Redesigning a minibinder for a nuclear transport factor 2 family protein

The target is a nuclear transport factor 2 family protein from Alteromonadaceae.

Target sequence: MIDRPVTLPTQLNALVSKSLNLCELMLPVCDVFYPFAAIYENGRIGCIFADESGTKKRESQLIEQLQWRIIDTTTDTNSYSVLVYAAAVNTQDSKTVDAIAIATTTPNHEERLILYPYYRVDGKVVISPPIDTVTR

Starting binder: DIKDFAKGFDRKEKMLFFLILTLQTAEDKEEAKNIIEYIKKNFSEEKVDRIFKIASENGFFDYPSIEDFVEKIENQ

The two are predicted to dock like this:
């Protein structure tokens, strides 16, 4: 796992910032992490939440649903997207820490996975610096 | 605080409350409309009315109902 500064296009920086803000709202309130997606297109950000109607679904099913929703929703070759879900990372001392995973996609279909470890202090969520990985 | 406040909500009510907080911070009209459509599709009218009222009465949302919020954003 590479731990270095993440350099992103302006559009992905906006998506990541929005995603982290949503996570800061969700994590104190919700017992489980609800995966979601966001798309940057035509100067606007649109959020996509997984459909939880019907039978309760596993996280992997929600993630797959969101992947298809991203494909179905993007209409422009100049679209950026993120898929946000719960993850865990191993620390240097071999402990497991909760993390926010942000899987990014560019218009050129370049994919990255960015992990944001987080922890709780006094009822607040504190998000740590990211760990960037190369997906695929 | 906010975690203690939401402690009595079931799983779907907590999701709805999170969405209400998201609406409070929405940056533009289309973002808000997308969230409203999701809420109406995935939650019963009774649950929406109840959780919005609770959130409003406790200072987590500026509007007393989803209808009042919709009226506000359509006047922007």
């Amino acid at each position: 796992m590479i731990d270095r500064p993440v350099t992103l296009p302006t559009q992905l920086n906006a998506l990541v910032s929005k995603s982290l803000n949503l996570c800061e709202l969700m994590l104190p309130v919700c017992d489980v992490f609800y995966p979601f997606a966001a798309i940057y297109e035509n100067g606007r950000i649109g959020c996509i939440f997984a459909d939880e109607s019907g039978t309760k679904k596993r996280e992997s099913q929600l993630i797959e649903q969101l992947q298809w929703r991203i494909i179905d929703t993007t209409t422009d070759t100049n679209s950026y997207s993120v898929l946000v879900y719960a993850a865990a990372v191993n620390t240097q001392d071999s402990k497991t820490v909760d993390a926010i995973a942000i899987a990014t996609t560019t218009p050129n279909h370049e994919e990255r996975l960015i992990l944001y470890p987080y922890y709780r202090v006094d009822g607040k969520v504190v998000i740590s610096p990211p760990i960037d990985t190369v997906t695929r | 605080d906010i975690k203690d406040f939401a402690k009595g909500f079931d799983r779907k009510e907590k999701m709805l409350f999170f969405l209400i907080l998201t609406l409070q911070t929405a940056e533009d009209k289309e973002e808000a409309k997308n969230i409203i459509e999701y809420i109406k599709k995935n939650f019963s009218e009774e649950k929406v009315d109840r959780i919005f009222k609770i959130a409003s009465e406790n200072g987590f949302f500026d509007y007393p109902s989803i209808e009042d919020f919709v009226e506000k954003i359509e006047n922007q």

Every structure and binding outcome described here is a computational prediction, not a measurement.

1. The first design carries E30D in the binder's second helix. Judged against the starting sequence, our initial working design, its predicted hold on the target is neither firmer nor looser. Glutamate only grazes target R44, whereas aspartate forms a salt bridge with it. Binder D28 meanwhile loses its own bridge to that arginine, so the changes may cancel. The substitution is not kept.

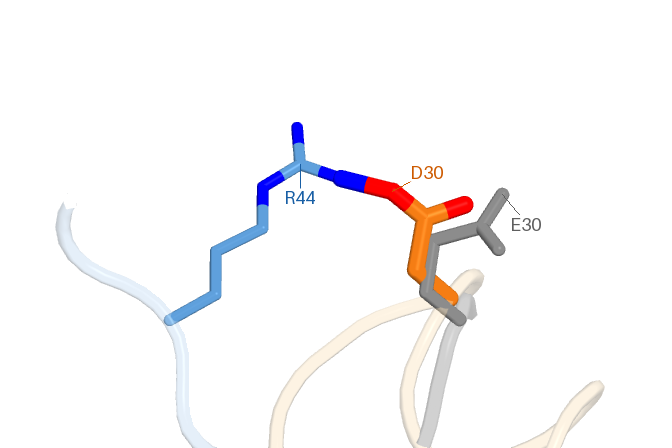
E30D beside target R44, with the old side chain in gray, the new one in orange and the target in blue. In every panel, a dashed line is a polar contact in that particular model; the text counts only contacts that most of the models share.

2. With L21I, in the first helix, predicted affinity falls relative to the working design. Both side chains rest against target L25, but the pose shifts: binder I2 leaves target V29 and binder F18 leaves target L25, while other contacts form. Isoleucine branches next to the backbone, a shape that may fit this helical site less well. Leucine stays.

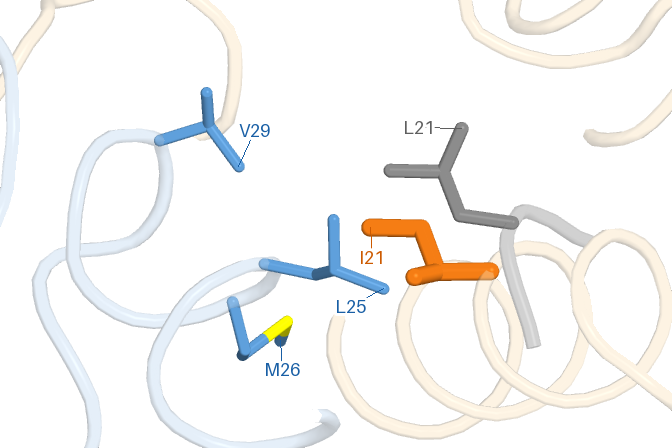
L21I with target L25, M26 and V29.

3. The F18I design, also altered in the first helix, is predicted to bind far more weakly than the working design. Phenylalanine spans target L22, L25, M26 and F49, whereas isoleucine meets target L25, M26 and V29. Binder K14 also loses target C30 and its salt bridge to target D31, and binder F17 loses target V29. The shorter, branched side chain seems to unsettle its neighbors, and it is dropped.

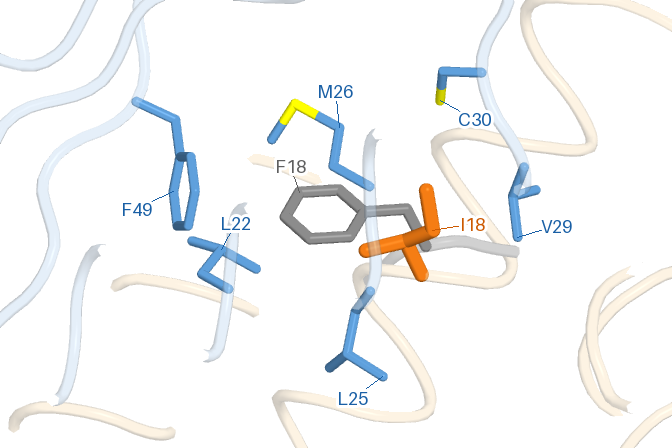
F18I among target L22, L25, M26, V29, C30 and F49.

4. Next is Y38T, in the second helix. Compared with the working design, its modelled grip is much looser. Tyrosine lies against target F49 and hydrogen-bonds to the backbone of target A50, while threonine makes no lasting contact. It is probably too short to reach, and a new contact between binder T22 and target F49 does not compensate. The design is set aside.

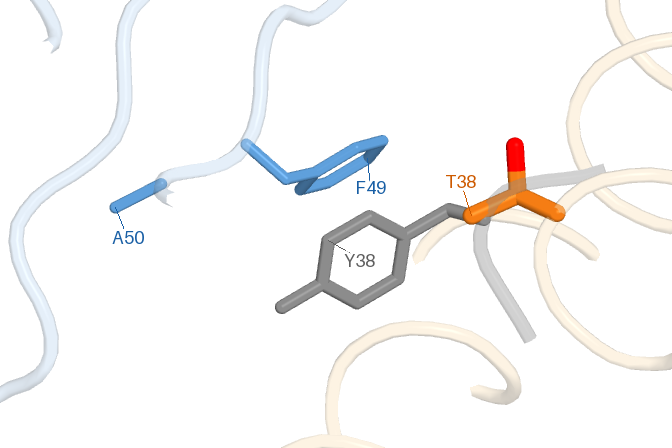
Y38T with target F49 and A50.

5. For E31P, in the second helix, computed affinity drops below that of the working design. Glutamate's salt bridge to target K18 gives way to a glancing contact with target I45, and binder D28 loses its bridge to target R44. Proline removes a charge and constrains the backbone, and either could explain the loss. Glutamate stays.

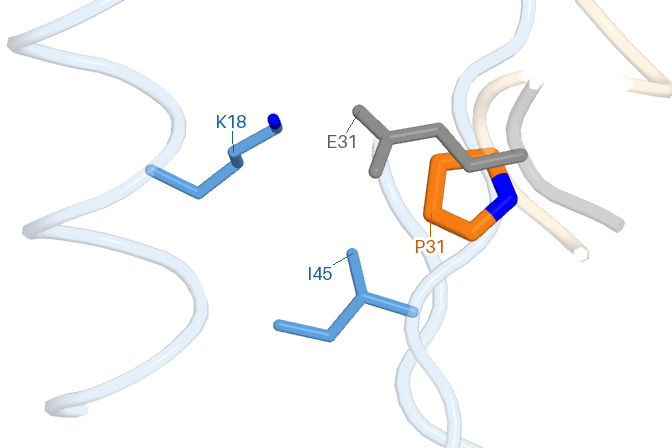
E31P near target K18 and I45.

6. F18I/D28A combines substitutions in the first helix and the following loop, and is expected to bind far more weakly than the working design. Originally, binder F18 sits in a hydrophobic patch and binder D28 pairs with target R44. The variant cannot be placed reliably on the target, so its contacts are unknown. Since F18I is damaging alone, the share due to D28A is unclear. Neither is kept.

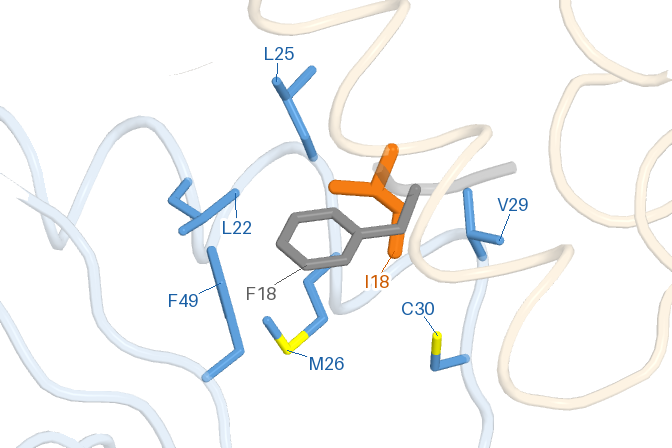
F18I, from the F18I/D28A design, with target L22, L25, M26, V29, C30 and F49.

7. Y38H returns to the second helix, and its predicted hold is firmer than the working design's. Histidine keeps a ring against target F49, though this model lacks the hydrogen bond to target A50. Binder M15 now meets target E52 and binder T25 hydrogen-bonds to target K18, while binder L21 eases away from target L25. The smaller ring may let the helices settle more favorably. This becomes the working design.

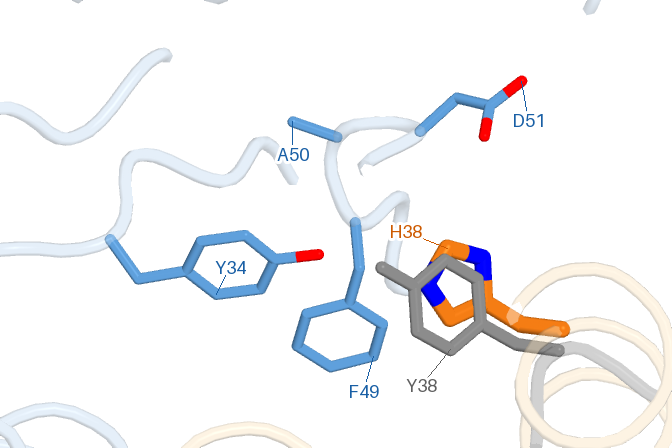
Y38H with target Y34, F49, A50 and D51.

8. With L21T, in the first helix, predicted affinity falls sharply relative to the new working design. Leucine here only brushes target L25 and V29, and threonine brushes just the former, while binder T25 gains a backbone hydrogen bond with target K18. These contacts do not explain so large a loss. As with isoleucine, branching beside the backbone may be unfavorable. Leucine is retained.

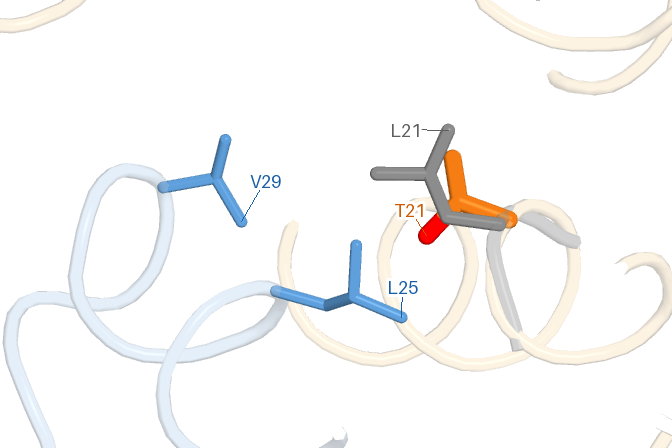
L21T beside target L25 and V29.

9. K12R/L19A, both in the first helix, is predicted to show weaker binding than the working design. Lysine hydrogen-bonds to the backbone of target E52 and G54, and arginine keeps only the former bond. Alanine scarcely reaches target F49, which leucine covers. Binder F18 also trades target L25 for target F36, among other adjustments. Lost hydrophobic packing is a plausible cause, but this design cannot separate the substitutions. Both are discarded.

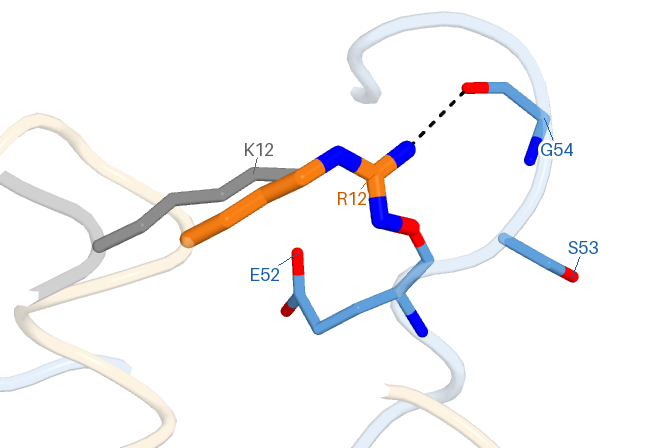
K12R, from the K12R/L19A design, with target E52, S53 and G54.

10. F18Q/T25V also changes the first helix. Judged against the working design, its computed hold is firmer. Glutamine gives up phenylalanine's contacts with target L22, L25 and F49, keeps target M26 and Y34, adds target F33, and hydrogen-bonds to the backbone of target Y34. Valine exchanges threonine's hydrogen bond to target K18 for nonpolar contact with target L25. Elsewhere, binder A6 gains a main-chain hydrogen bond with target V29 and touches target C30, and binder F17 meets target M26. Glutamine may supply a polar anchor while valine covers vacated hydrophobic surface, though neither can be credited alone. Both are carried forward.

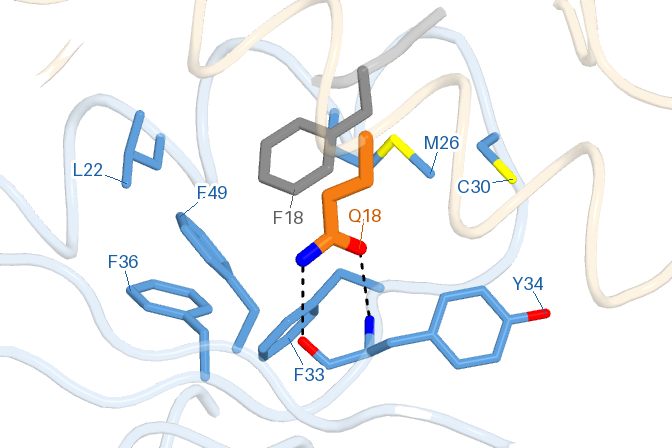
F18Q among target L22, M26, C30, F33, Y34, F36 and F49.

11. For A26I, in the loop after the first helix, predicted affinity rises above the working design's. Alanine has no stable contact, and isoleucine only skims target K18. Binder E31 gains a hydrogen bond to the backbone of target C47, while binder E27 loses a salt bridge to target K18. The benefit may be indirect, with the bulkier residue repositioning the loop. A26I joins the working design.

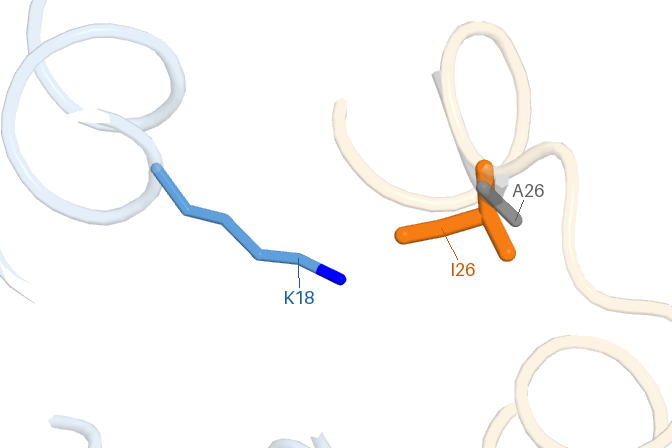
A26I next to target K18.

12. E30K, in the second helix, is expected to bind on par with the working design. Both glutamate and lysine make only marginal contact with target R44. Together with E30D, this suggests that charge matters little here, despite the nearby arginine. Glutamate remains.

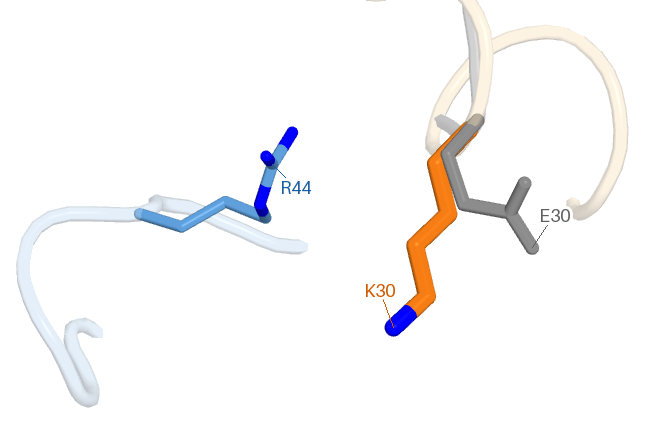
E30K next to target R44.

13. K12R now comes alone, and its modelled grip is neither tighter nor looser than the working design's. Arginine preserves the hydrogen bond to the backbone of target E52 but not lysine's packing against that residue, and binder N42 loses its packing against target D51. This tolerance points to L19A as the likelier liability in design 9, although the background has since changed. K12R is not adopted.

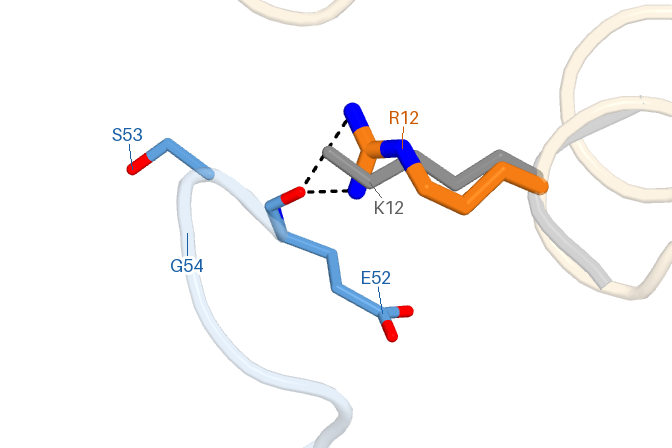
K12R with target E52, S53 and G54.

14. For K12Q, at the same first-helix site, computed affinity stays level with the working design. Glutamine loses lysine's hydrogen bond and only grazes target E52. These interactions, and the positive charge, therefore appear dispensable. The working design is unchanged.

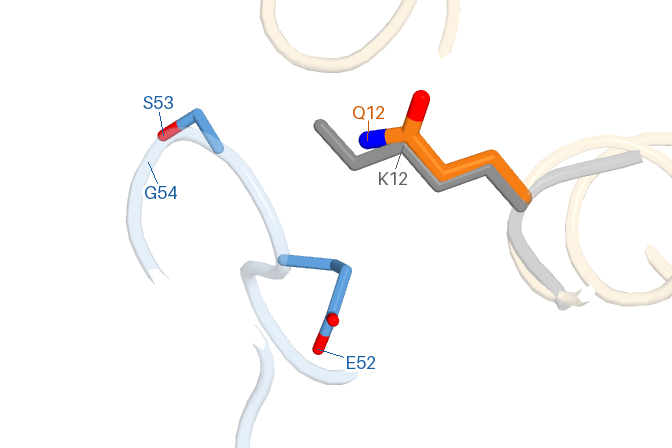
K12Q with target E52, S53 and G54.

15. F60L, in a loop late in the binder chain, is expected to bind more weakly than the working design. Phenylalanine leans on target V29, whereas leucine finds no consistent partner. Hydrophobicity alone seems insufficient without the ring's reach, and phenylalanine stays.

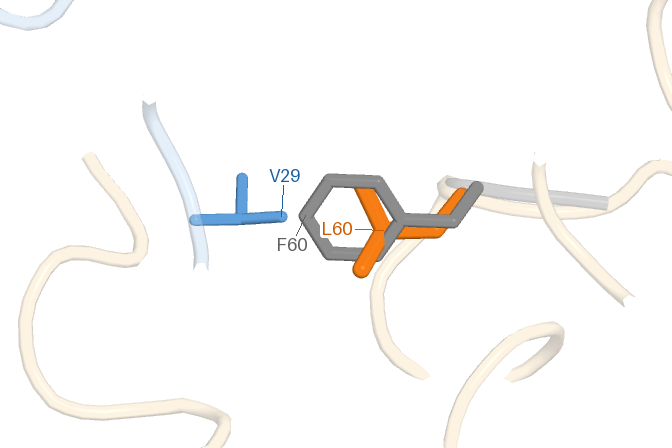
F60L near target V29.

16. F5L/E31K alters the N-terminal loop and the second helix. Against the working design, its predicted hold is far looser. Binder F5 ordinarily engages target V29 through packing and a main-chain hydrogen bond, while binder E31 bonds to target K18 and the backbone of target C47. No trustworthy arrangement emerges for the variant. The new lysine could repel target K18, consistent with the cost of losing this glutamate in E31P, but F5L may contribute too. Neither is kept.

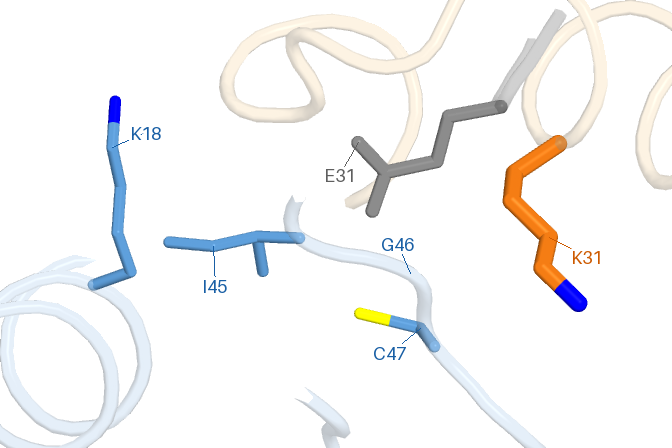
E31K with target K18, I45, G46 and C47.

17. With F17Y, in the first helix, predicted affinity falls steeply relative to the working design. Phenylalanine contacts target M26 and V29, and tyrosine keeps only the latter. Binder F5 also loses its main-chain hydrogen bond to target V29. The added hydroxyl may be hard to accommodate on this nonpolar surface, disturbing the binder's N-terminal loop. Phenylalanine is retained.

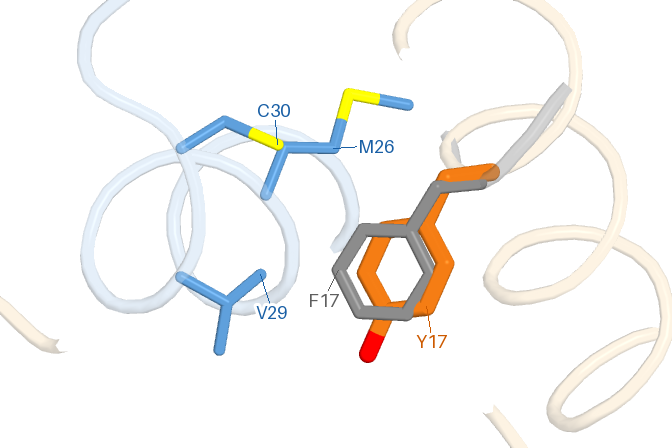
F17Y with target M26, V29 and C30.

The best design overall is design 11, carrying F18Q/T25V/A26I/Y38H. It is predicted to bind far better than the start, and its interface is modelled with confidence.

Final binder: DIKDFAKGFDRKEKMLFQLILTLQVIEDKEEAKNIIEHIKKNFSEEKVDRIFKIASENGFFDYPSIEDFVEKIENQ

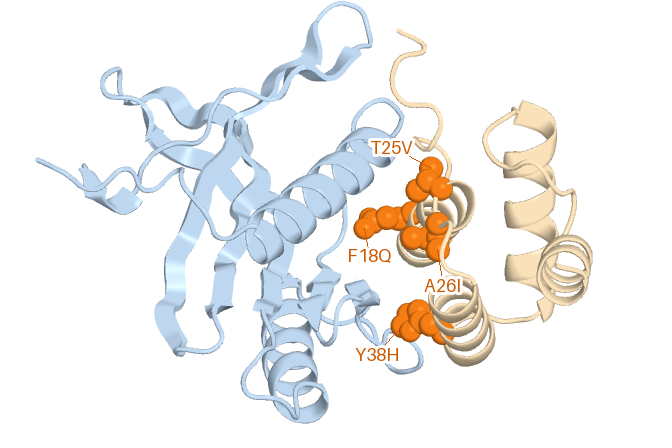
The whole final complex, with the target in pale blue, the binder in pale orange and the side chains that differ from the start as orange spheres.

The predictions favor a binder that covers target L22, L25, M26 and V29 with largely nonpolar surface, supplied by binder F5, F17, L21, T22, V25 and F60. Phenylalanine is preferred at binder positions 17 and 60, and leucine at 21. Glutamine at 18, bonded to the backbone of target Y34, is favored in combination with valine at 25. Target F49 appears to want a ring at binder position 38, histidine more than tyrosine, and probably a sizeable hydrophobic residue at 19.

Around this core, the models favor glutamate at binder position 31, facing target K18, and isoleucine at 26. The final interface also has salt bridges from binder R11, K14 and D28 to target E52, D31 and R44, respectively, though none of those binder residues is varied alone. Binder positions 12 and 30 tolerate the single substitutions tried. The predictions disfavor isoleucine at 18, branching next to the backbone at 21, a ring hydroxyl at 17, loss of the ring at 38 or 60, and proline or possibly a positive charge at 31.